The binder covers a patch of strands and loops on a TonB C-terminal domain-containing protein from Flavobacterium. This surface mixes hydrophobic side chains with positive charges and exposed backbone groups.

Target sequence: MIIITSCQKESSKPAIVNPPLKVKKEAPKKTVFEYGVDENDKEIYNRTLVDSSPEYPGGINKFNIFLTKTYVMPKEAVENEAMGGIFTSFVIEKDGTLSQIKLLRDFGYGSGEELVRVLKLSPNWTPALKGGKRVRYIYSFPFYVK

Starting antibody Fv: VH: QVQLQESGPGLVKPSETLSLTCTVSGFSINDGLWHWVRQAPGKGLEWLGVILADGKAKYNTPFTSRLTISVDTSKNQFSLKLSSVTAADTAVYYCARELSSYFDHWGQGTLVTVSS VL: EIVLTQSPDFQSVTPKEKVTITCRASQSVGTFLHWYQQKPDQSPKLLIKHASTLESGIPSRFSGSGSGTDFTLTINSLEAEDAATYYCQQSLRILLTFGQGTKLEIK

The predicted pose of the binder on its target:
Amino acid sequence: MIIITSCQKESSKPAIVNPPLKVKKEAPKKTVFEYGVDENDKEIYNRTLVDSSPEYPGGINKFNIFLTKTYVMPKEAVENEAMGGIFTSFVIEKDGTLSQIKLLRDFGYGSGEELVRVLKLSPNWTPALKGGKRVRYIYSFPFYVK
Amino acid sequence: QVQLQESGPGLVKPSETLSLTCTVSGFSINDGLWHWVRQAPGKGLEWLGVILADGKAKYNTPFTSRLTISVDTSKNQFSLKLSSVTAADTAVYYCARELSSYFDHWGQGTLVTVSS
Amino acid sequence: EIVLTQSPDFQSVTPKEKVTITCRASQSVGTFLHWYQQKPDQSPKLLIKHASTLESGIPSRFSGSGSGTDFTLTINSLEAEDAATYYCQQSLRILLTFGQGTKLEIK
């Protein structure tokens, strides 16, 4: 079983790893992909700098299911009864594709490499919005295995 | 070359908030785990917490009620606020970068004295 | 919380001697154990990563060994510049911990 633990210290942000569920955004009259881009804006934003956060198709719960169903514990990790956390980051591009997938921490035995493989299989996300434009966004998370 | 530099007031009164900023240069703050570690005079290293570029933070257990770490990706900086300080919070405060599970770069440290 | 206990707390040593510092973890940390050197009035510096891998630029007289709960830092021929405090640190858990430190002084 893979558990994503968010023992969050509600620091500077309203919450946590999940998008704010109660935040009323303007009723979307159009899909996120109908918003334009500024080709000159190369900046990568985070959750505190955007008007609308990116989203995995169907939301964070679907992302967790995708990870859990697709991740295959490496044989060496199973043989060593290994478990632990894997920290990655990636950029959600203006077209919703994932780029710059980086392994920041793992627990060895190929555990992090497998998560990178899984993330490369992700469907396109809806990108972040800032000022009515799609923008690049840094997403980071811990993933706990077994 | 990656460099980290702590800045902020060196003297803080008891019960007030200690506030420090770490400026990161030579590397994007998007590409690491960013930590605060402190060291009271004559004592060992004490880990305080970590923040990722997207704003998610984790804190050492004794500090969960008093510590806030934040990040500003547009300035390539991350910051620490520690509320309700006492003399026990007098320490050298370090910022550090983690890649691959270890701290490969440290700031030079800044002494913060809590004194009435 | 994973407690790291170093031994000895303090050692006065003669140049050219071999020095051994140990770090014991209260639970297995695999090879996620790292060693730092801190000279007086300086920030810590990474010496050994993942139990046994020497950081670039660190003299070959330093070596590390161990896995699980028992780890050793070795300085094969101590030089005067090695007078410092040495810390182990585990990174298996999200709550990171350091050993209490081992101070080396030159006789």
């Amino acid at each position: 079983m893979i558990i994503i633990t968010s023992c969050q210290k509600e620091s500077s942000k309203p919450a946590i790893v999940n998008p704010p569920l109660k935040v009323k955004k303007e009723a979307p009259k159009k899909t996120v992909f109908e918003y334009g881009v500024d080709e000159n804006d190369k900046e990568i934003y985070n959750r505190t700098l955007v008007d609308s956060s990116p989203e995995y198709p169907g939301g964070i719960n679907k992302f967790n299911i995708f990870l859990t169903k697709t991740y295959v514990m490496p044989k060496e990790a199973v043989e060593n009864e290994a478990m632990g956390g894997i920290f990655t980051s990636f950029v959600i591009e203006k077209d919703g594709t994932l780029s710059q997938i980086k392994l920041l921490r793992d627990f060895g035995y190929g555990s992090g490499e497998e998560l990178v493989r899984v993330l490369k299989l992700s469907p396109n996300w809806t990108p972040a919005l800032k000022g009515g434009k799609r923008v690049r966004y840094i997403y980071s998370f811990p993933f706990y295995v077994k | 070359q990656v460099q980290l530099q702590e800045s902020g007031p060196g003297l803080v009164k008891p019960s007030e908030t200690l506030s420090l900023t770490c400026t990161v240069s030579g590397f994007s703050i998007n590409d690491g785990l960013w930590h605060w570690v402190r060291q009271a005079p004559g004592k060992g290293l004490e880990w305080l917490g970590v923040i990722l570029a997207d704003g998610k933070a984790k804190y050492n257990t004794p500090f969960t009620s008093r510590l806030t770490i934040s990040v500003d990706t547009s300035k390539n900086q991350f910051s620490l606020k520690l509320s309700s300080v006492t003399a026990a919070d007098t320490a050298v405060y370090y910022c550090a970068r983690e890649l691959s599970s270890y701290f490969d770069h440290w700031g030079q440290g800044t002494l913060v004295t809590v004194s009435s | 919380e994973i407690v790291l206990t170093q031994s000895p707390d303090f050692q006065s040593v003669t140049p050219k001697e071999k020095v051994t510092i140990t770090c014991r973890a209260s639970q297995s940390v695999g090879t996620f154990l790292h060693w730092y050197q801190q000279k007086p009035d300086q920030s810590p510096k990474l010496l050994i990563k993942h139990a046994s891998t020497l950081e670039s630029g660190i003299p070959s007289r330093f070596s590390g060994s161990g896995s699980g709960t028992d780890f050793t830092l070795t300085i094969n021929s101590l030089e005067a510049e090695d007078a410092a405090t040495y810390y182990c640190q585990q990174s298996l858990r999200i709550l990171l911990t350091f050993g209490q430190g081992t101070k080396l002084e030159i006789k």

Nothing here is measured: every structure and outcome is a prediction. Numbering runs sequentially along each chain, without an antibody numbering scheme.

At the start, heavy-chain loop CDR-H2 lies against target I138 and S140, while CDR-H1 and CDR-H3 meet target K102, L104 and R105. The light chain covers target F87 and the loop from D106 to G108. Each step mutates the best design so far, which we call the template.

## Step 1: Heavy-chain L33M + D54A

Carrying heavy-chain L33M + D54A, the binder is predicted to interact far more weakly than the template. Heavy-chain L33 rests on target L104, and heavy-chain D54 hydrogen-bonds to the backbone of target S140. Alanine cannot make that side-chain bond, but the variant has no reliable placement on the target, and neither mutation can be blamed alone. Both are dropped.

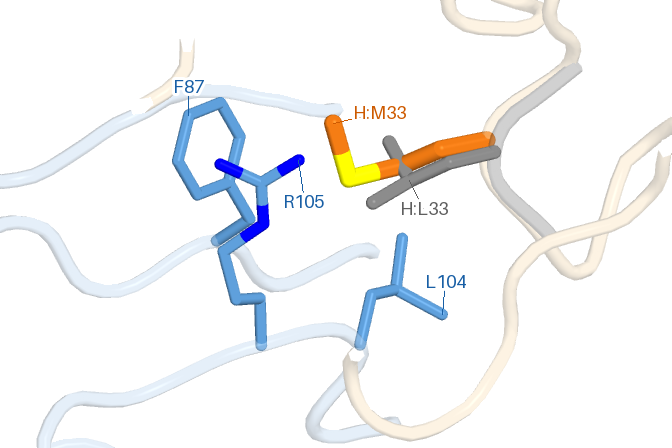
Heavy-chain L33M overlaid on the template's pose, with the old side chain gray, the new one orange, and target F87, L104 and R105 blue. In every panel, a dashed line is a polar contact in that particular model; the description keeps to bonds found in a majority of the models.

## Step 2: Heavy-chain G32S + light-chain I94Y

In our computational screen, heavy-chain G32S + light-chain I94Y is predicted to weaken binding. In the template, the glycine grazes target L104 and the isoleucine sits against target F87. The variant's position is too uncertain for contacts to explain the loss or assign it to either mutation. The template stays.

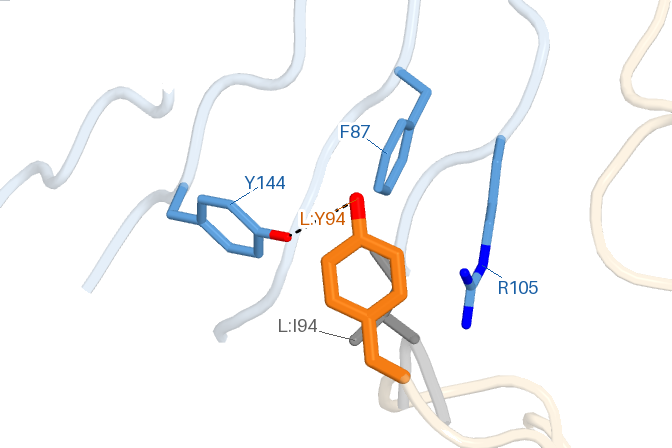
Light-chain I94Y beside target F87, R105 and Y144.

## Step 3: Heavy-chain A53D

When it comes to heavy-chain A53D, predicted binding gets far worse. The alanine nestles against target I138 and forms a backbone hydrogen bond with target N46. No convincing complex emerges with aspartate, perhaps because a larger, charged group suits that hydrophobic contact poorly. Alanine stays.

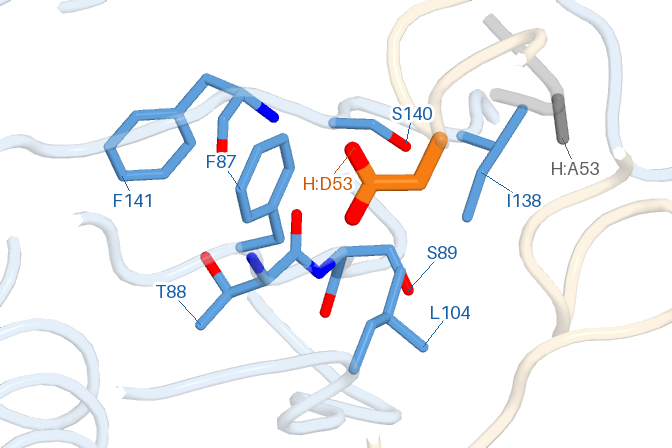
Heavy-chain A53D overlaid on the template's pose, near target S89, I138 and S140.

## Step 4: Heavy-chain K56Y + light-chain I94V

Computed affinity following heavy-chain K56Y + light-chain I94V turns out higher. Lysine's hydrogen bond to the backbone of target S140 gives way to tyrosine packing against target P142, while valine keeps isoleucine's contact with target F87. Heavy-chain D54 also gains a backbone hydrogen bond with target R47.

Aromatic rings often pair well with proline, but the mutations arrive together, so neither gets sole credit. This variant becomes the template.

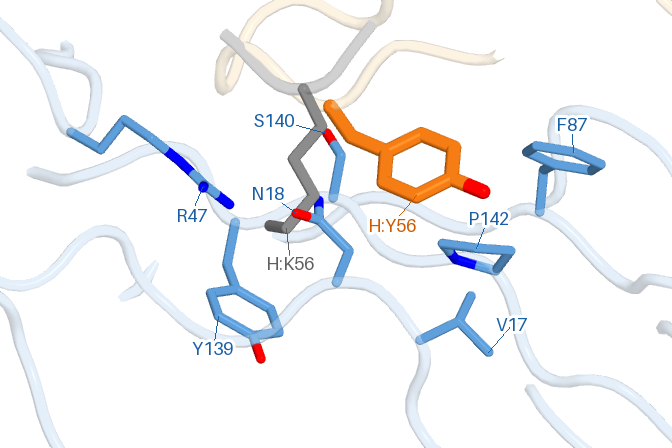
Heavy-chain K56Y with target R47, F87, S140 and P142.

## Step 5: Heavy-chain S101L

Heavy-chain S101L, within CDR-H3, strongly disfavors modelled binding. The serine only brushes target L104, R105 and D106, and with leucine the binder cannot be placed with confidence. A branched hydrophobic group may be a poor match for the polar groups nearby. The template is unchanged.

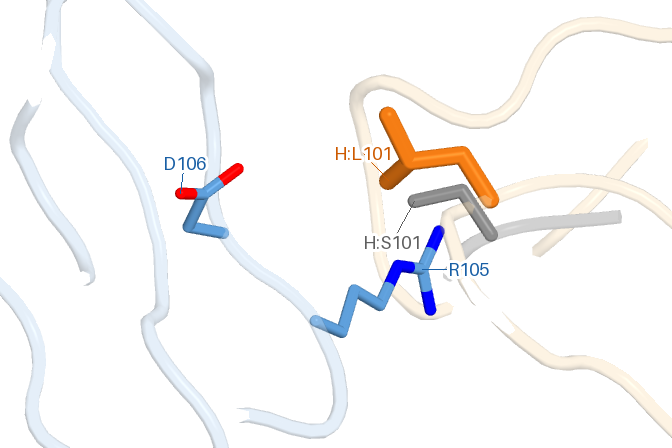
Heavy-chain S101L beside target R105 and D106.

## Step 6: Heavy-chain A53D

On the current template, heavy-chain A53D is predicted to be sharply affinity-lowering and is discarded again. Alanine still meets target I138 and N46, whereas aspartate gives no dependable pose. The mutations from step 4 do not appear to make this spot more tolerant.

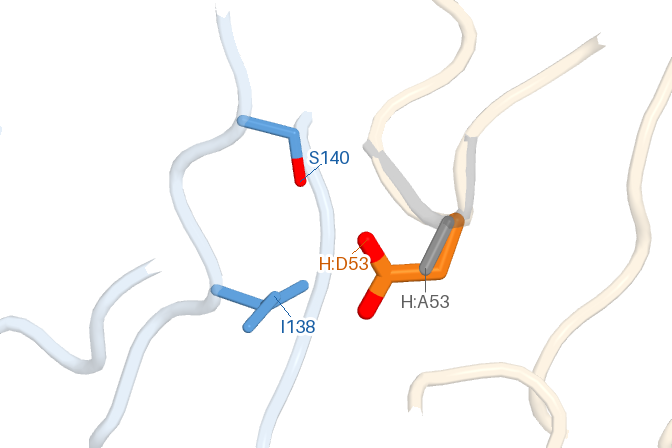
Heavy-chain A53D overlaid on the template's pose, with target I138 and S140.

## Step 7: Heavy-chain Y56L

With heavy-chain Y56L, the binder's predicted interaction roughly matches the template's. Leucine lies against target P142 as tyrosine does, suggesting that this contact needs nonpolar surface more than an aromatic ring. With no clear gain, tyrosine stays.

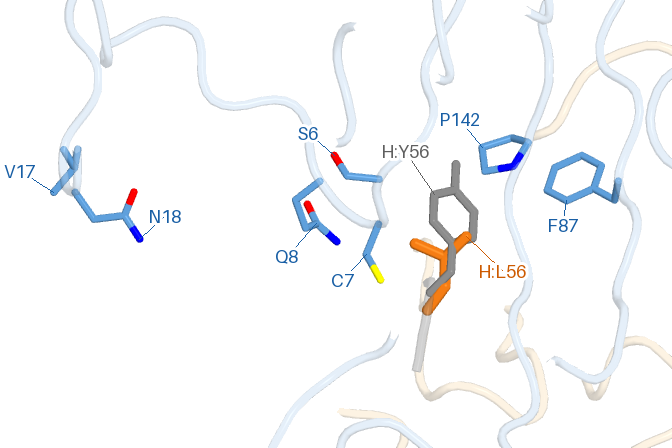
Heavy-chain Y56L with target Q8, F87 and P142.

## Step 8: Heavy-chain A53S

Our screen predicts that heavy-chain A53S weakens binding. Serine preserves the backbone hydrogen bond with target N46 but loses alanine's packing against target I138. Taken with the aspartate results, this suggests that even a small polar group is unwelcome here. The template keeps alanine.

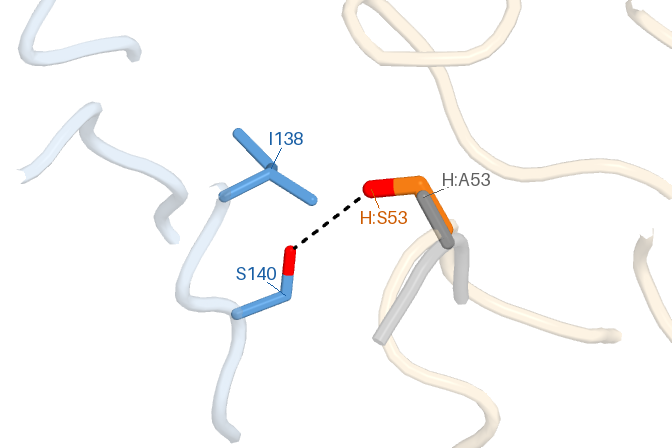
Heavy-chain A53S beside target I138 and S140.

## Step 9: Heavy-chain L33W

As for heavy-chain L33W, modelled binding gets much worse. In the template, this CDR-H1 leucine fits against both target F87 and L104. Tryptophan is also hydrophobic, yet yields no trustworthy complex, so its large rings may not fit the space. Leucine remains.

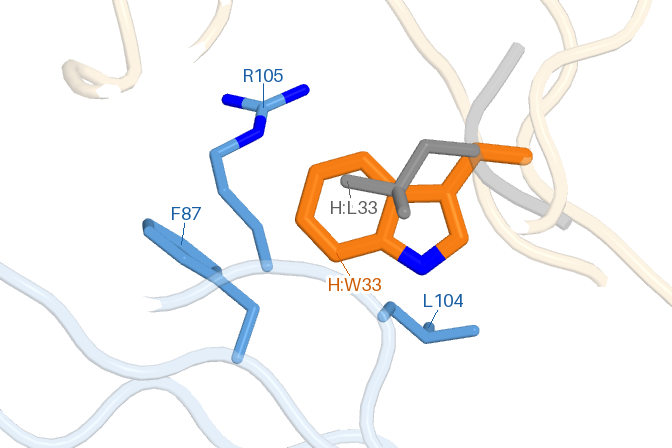
Heavy-chain L33W with target F87, L104 and R105.

## Step 10: Light-chain L96I

Predicted affinity after light-chain L96I is essentially unchanged. Either side chain at this CDR-L3 position only skims target R105, so moving the branch point probably alters little at the interface. The mutation is not carried forward.

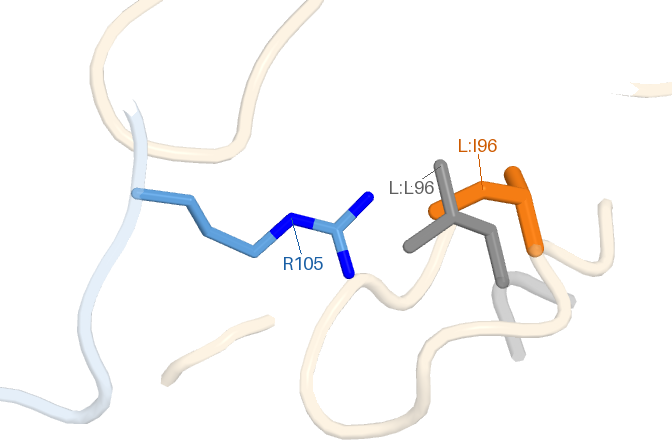
Light-chain L96I near target R105.

## Step 11: Heavy-chain S101E

Heavy-chain S101E is expected to disfavor binding heavily. Serine's glancing contacts include target R105, which could attract glutamate, but also target D106, which could repel it. Charge or length may be the problem, though there is no credible pose to settle the question. The template holds.

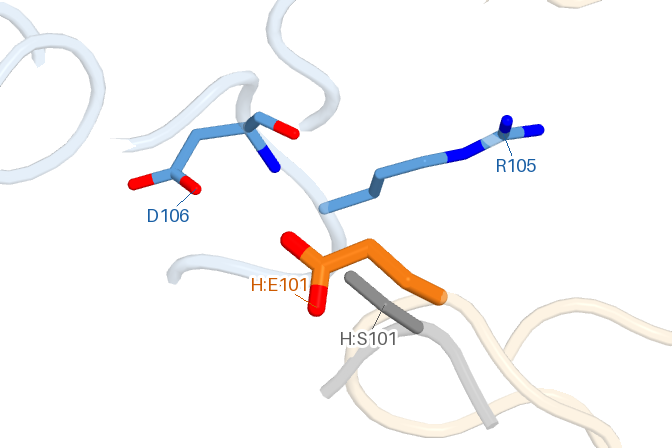
Heavy-chain S101E beside target R105 and D106.

## Step 12: Light-chain V94Y

Light-chain V94Y comes out as affinity-enhancing in the predictions and enters the template. Where valine packs against target F87, tyrosine reaches target R105 as well. A broad ring plausibly suits both an aromatic neighbor and an arginine.

Other contacts around target R105 shift too. Heavy-chain L33 now leans on it, and its backbone hydrogen bond with light-chain R93 is replaced by one with light-chain S91.

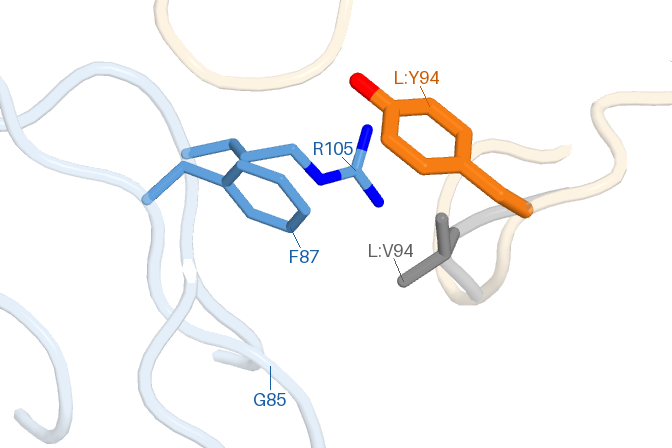
Light-chain V94Y with target G85, F87 and R105.

## Step 13: Light-chain Y94I

Carrying light-chain Y94I, the binder forms a weaker modelled interaction than the template. Isoleucine, the starting residue, keeps target F87 but gives up target R105, and heavy-chain Y56 loses a contact with target F87. Tyrosine stays.

Since tyrosine beats isoleucine here, the loss in step 2 may reflect heavy-chain G32S or the different template.

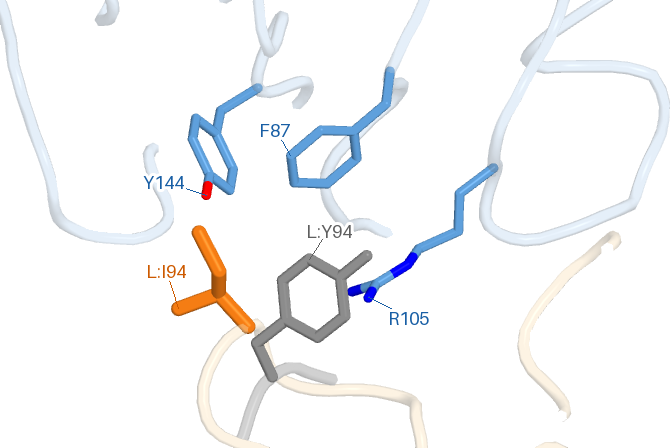
Light-chain Y94I with target F87, R105 and Y144.

## Step 14: Heavy-chain S101N

In the screen, heavy-chain S101N is predicted to strengthen binding. Where serine hardly engages, asparagine packs against target R105 and hydrogen-bonds to the backbone of target D106. Its short, neutral amide can donate a hydrogen bond, which may explain why it succeeds where leucine and glutamate do not.

Although light-chain F32 loses its packing with target D106 and G108, the variant becomes the template.

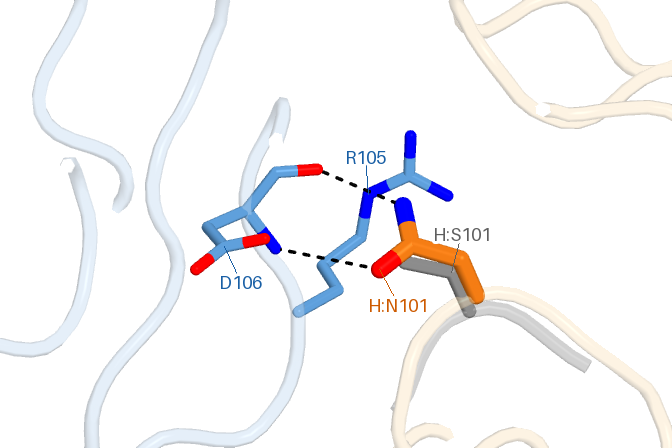
Heavy-chain S101N beside target R105 and D106.

## Step 15: Heavy-chain Y56I

With heavy-chain Y56I, predicted binding gets worse. Tyrosine's packing against target P142 fades to marginal contact with target R47, S140, F141 and P142. Heavy-chain D54 gains a hydrogen bond to the backbone of target S140, but that does not make up the loss. Isoleucine branches closer to the backbone than the tolerated leucine, which may keep it from settling against the proline. Tyrosine is retained.

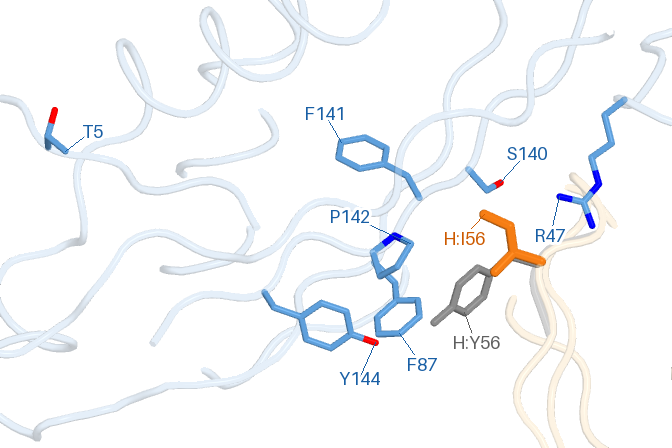
Heavy-chain Y56I with target R47, S140, F141 and P142.

## What this target wants

The best design comes from step 14 and is predicted to bind far better than the start, with a confidently modelled interface. It carries heavy-chain K56Y + S101N and light-chain I94Y.

Final sequence: VH: QVQLQESGPGLVKPSETLSLTCTVSGFSINDGLWHWVRQAPGKGLEWLGVILADGYAKYNTPFTSRLTISVDTSKNQFSLKLSSVTAADTAVYYCARELSNYFDHWGQGTLVTVSS VL: EIVLTQSPDFQSVTPKEKVTITCRASQSVGTFLHWYQQKPDQSPKLLIKHASTLESGIPSRFSGSGSGTDFTLTINSLEAEDAATYYCQQSLRYLLTFGQGTKLEIK

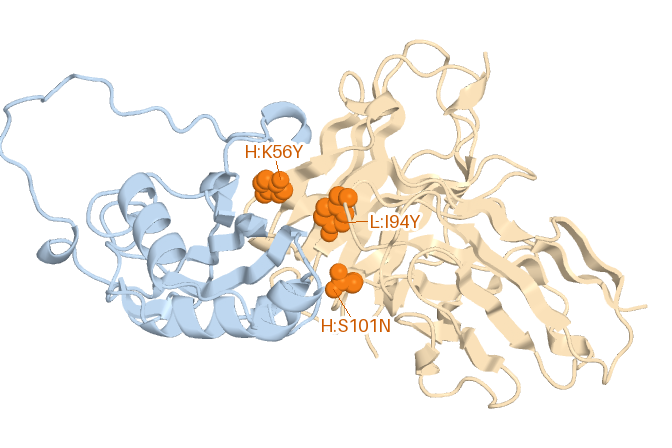
The final complex, with the target pale blue, the binder pale orange, and side chains that differ from the start as orange spheres.

The predictions favor a binder that closely surrounds target F87, L104 and R105. That means leucine at heavy-chain 33, tyrosine at light-chain 94, and a compact, neutral hydrogen-bonding asparagine at heavy-chain 101. On the CDR-H2 side, they favor a small, nonpolar alanine at heavy-chain 53 against target I138, and tyrosine or leucine at heavy-chain 56 against target P142.

Several polar contacts appear in both the starting and final designs, though no step tests them. Heavy-chain D31 and E98 form salt bridges with target K102 and R105, respectively, and heavy-chain S100 pairs backbone to backbone with target L104.

On the heavy chain, the predictions argue against tryptophan at 33, aspartate or serine at 53, isoleucine at 56, and leucine or glutamate at 101. At light-chain 94, they favor a side chain that spans target F87 and R105 over the shorter valine or isoleucine.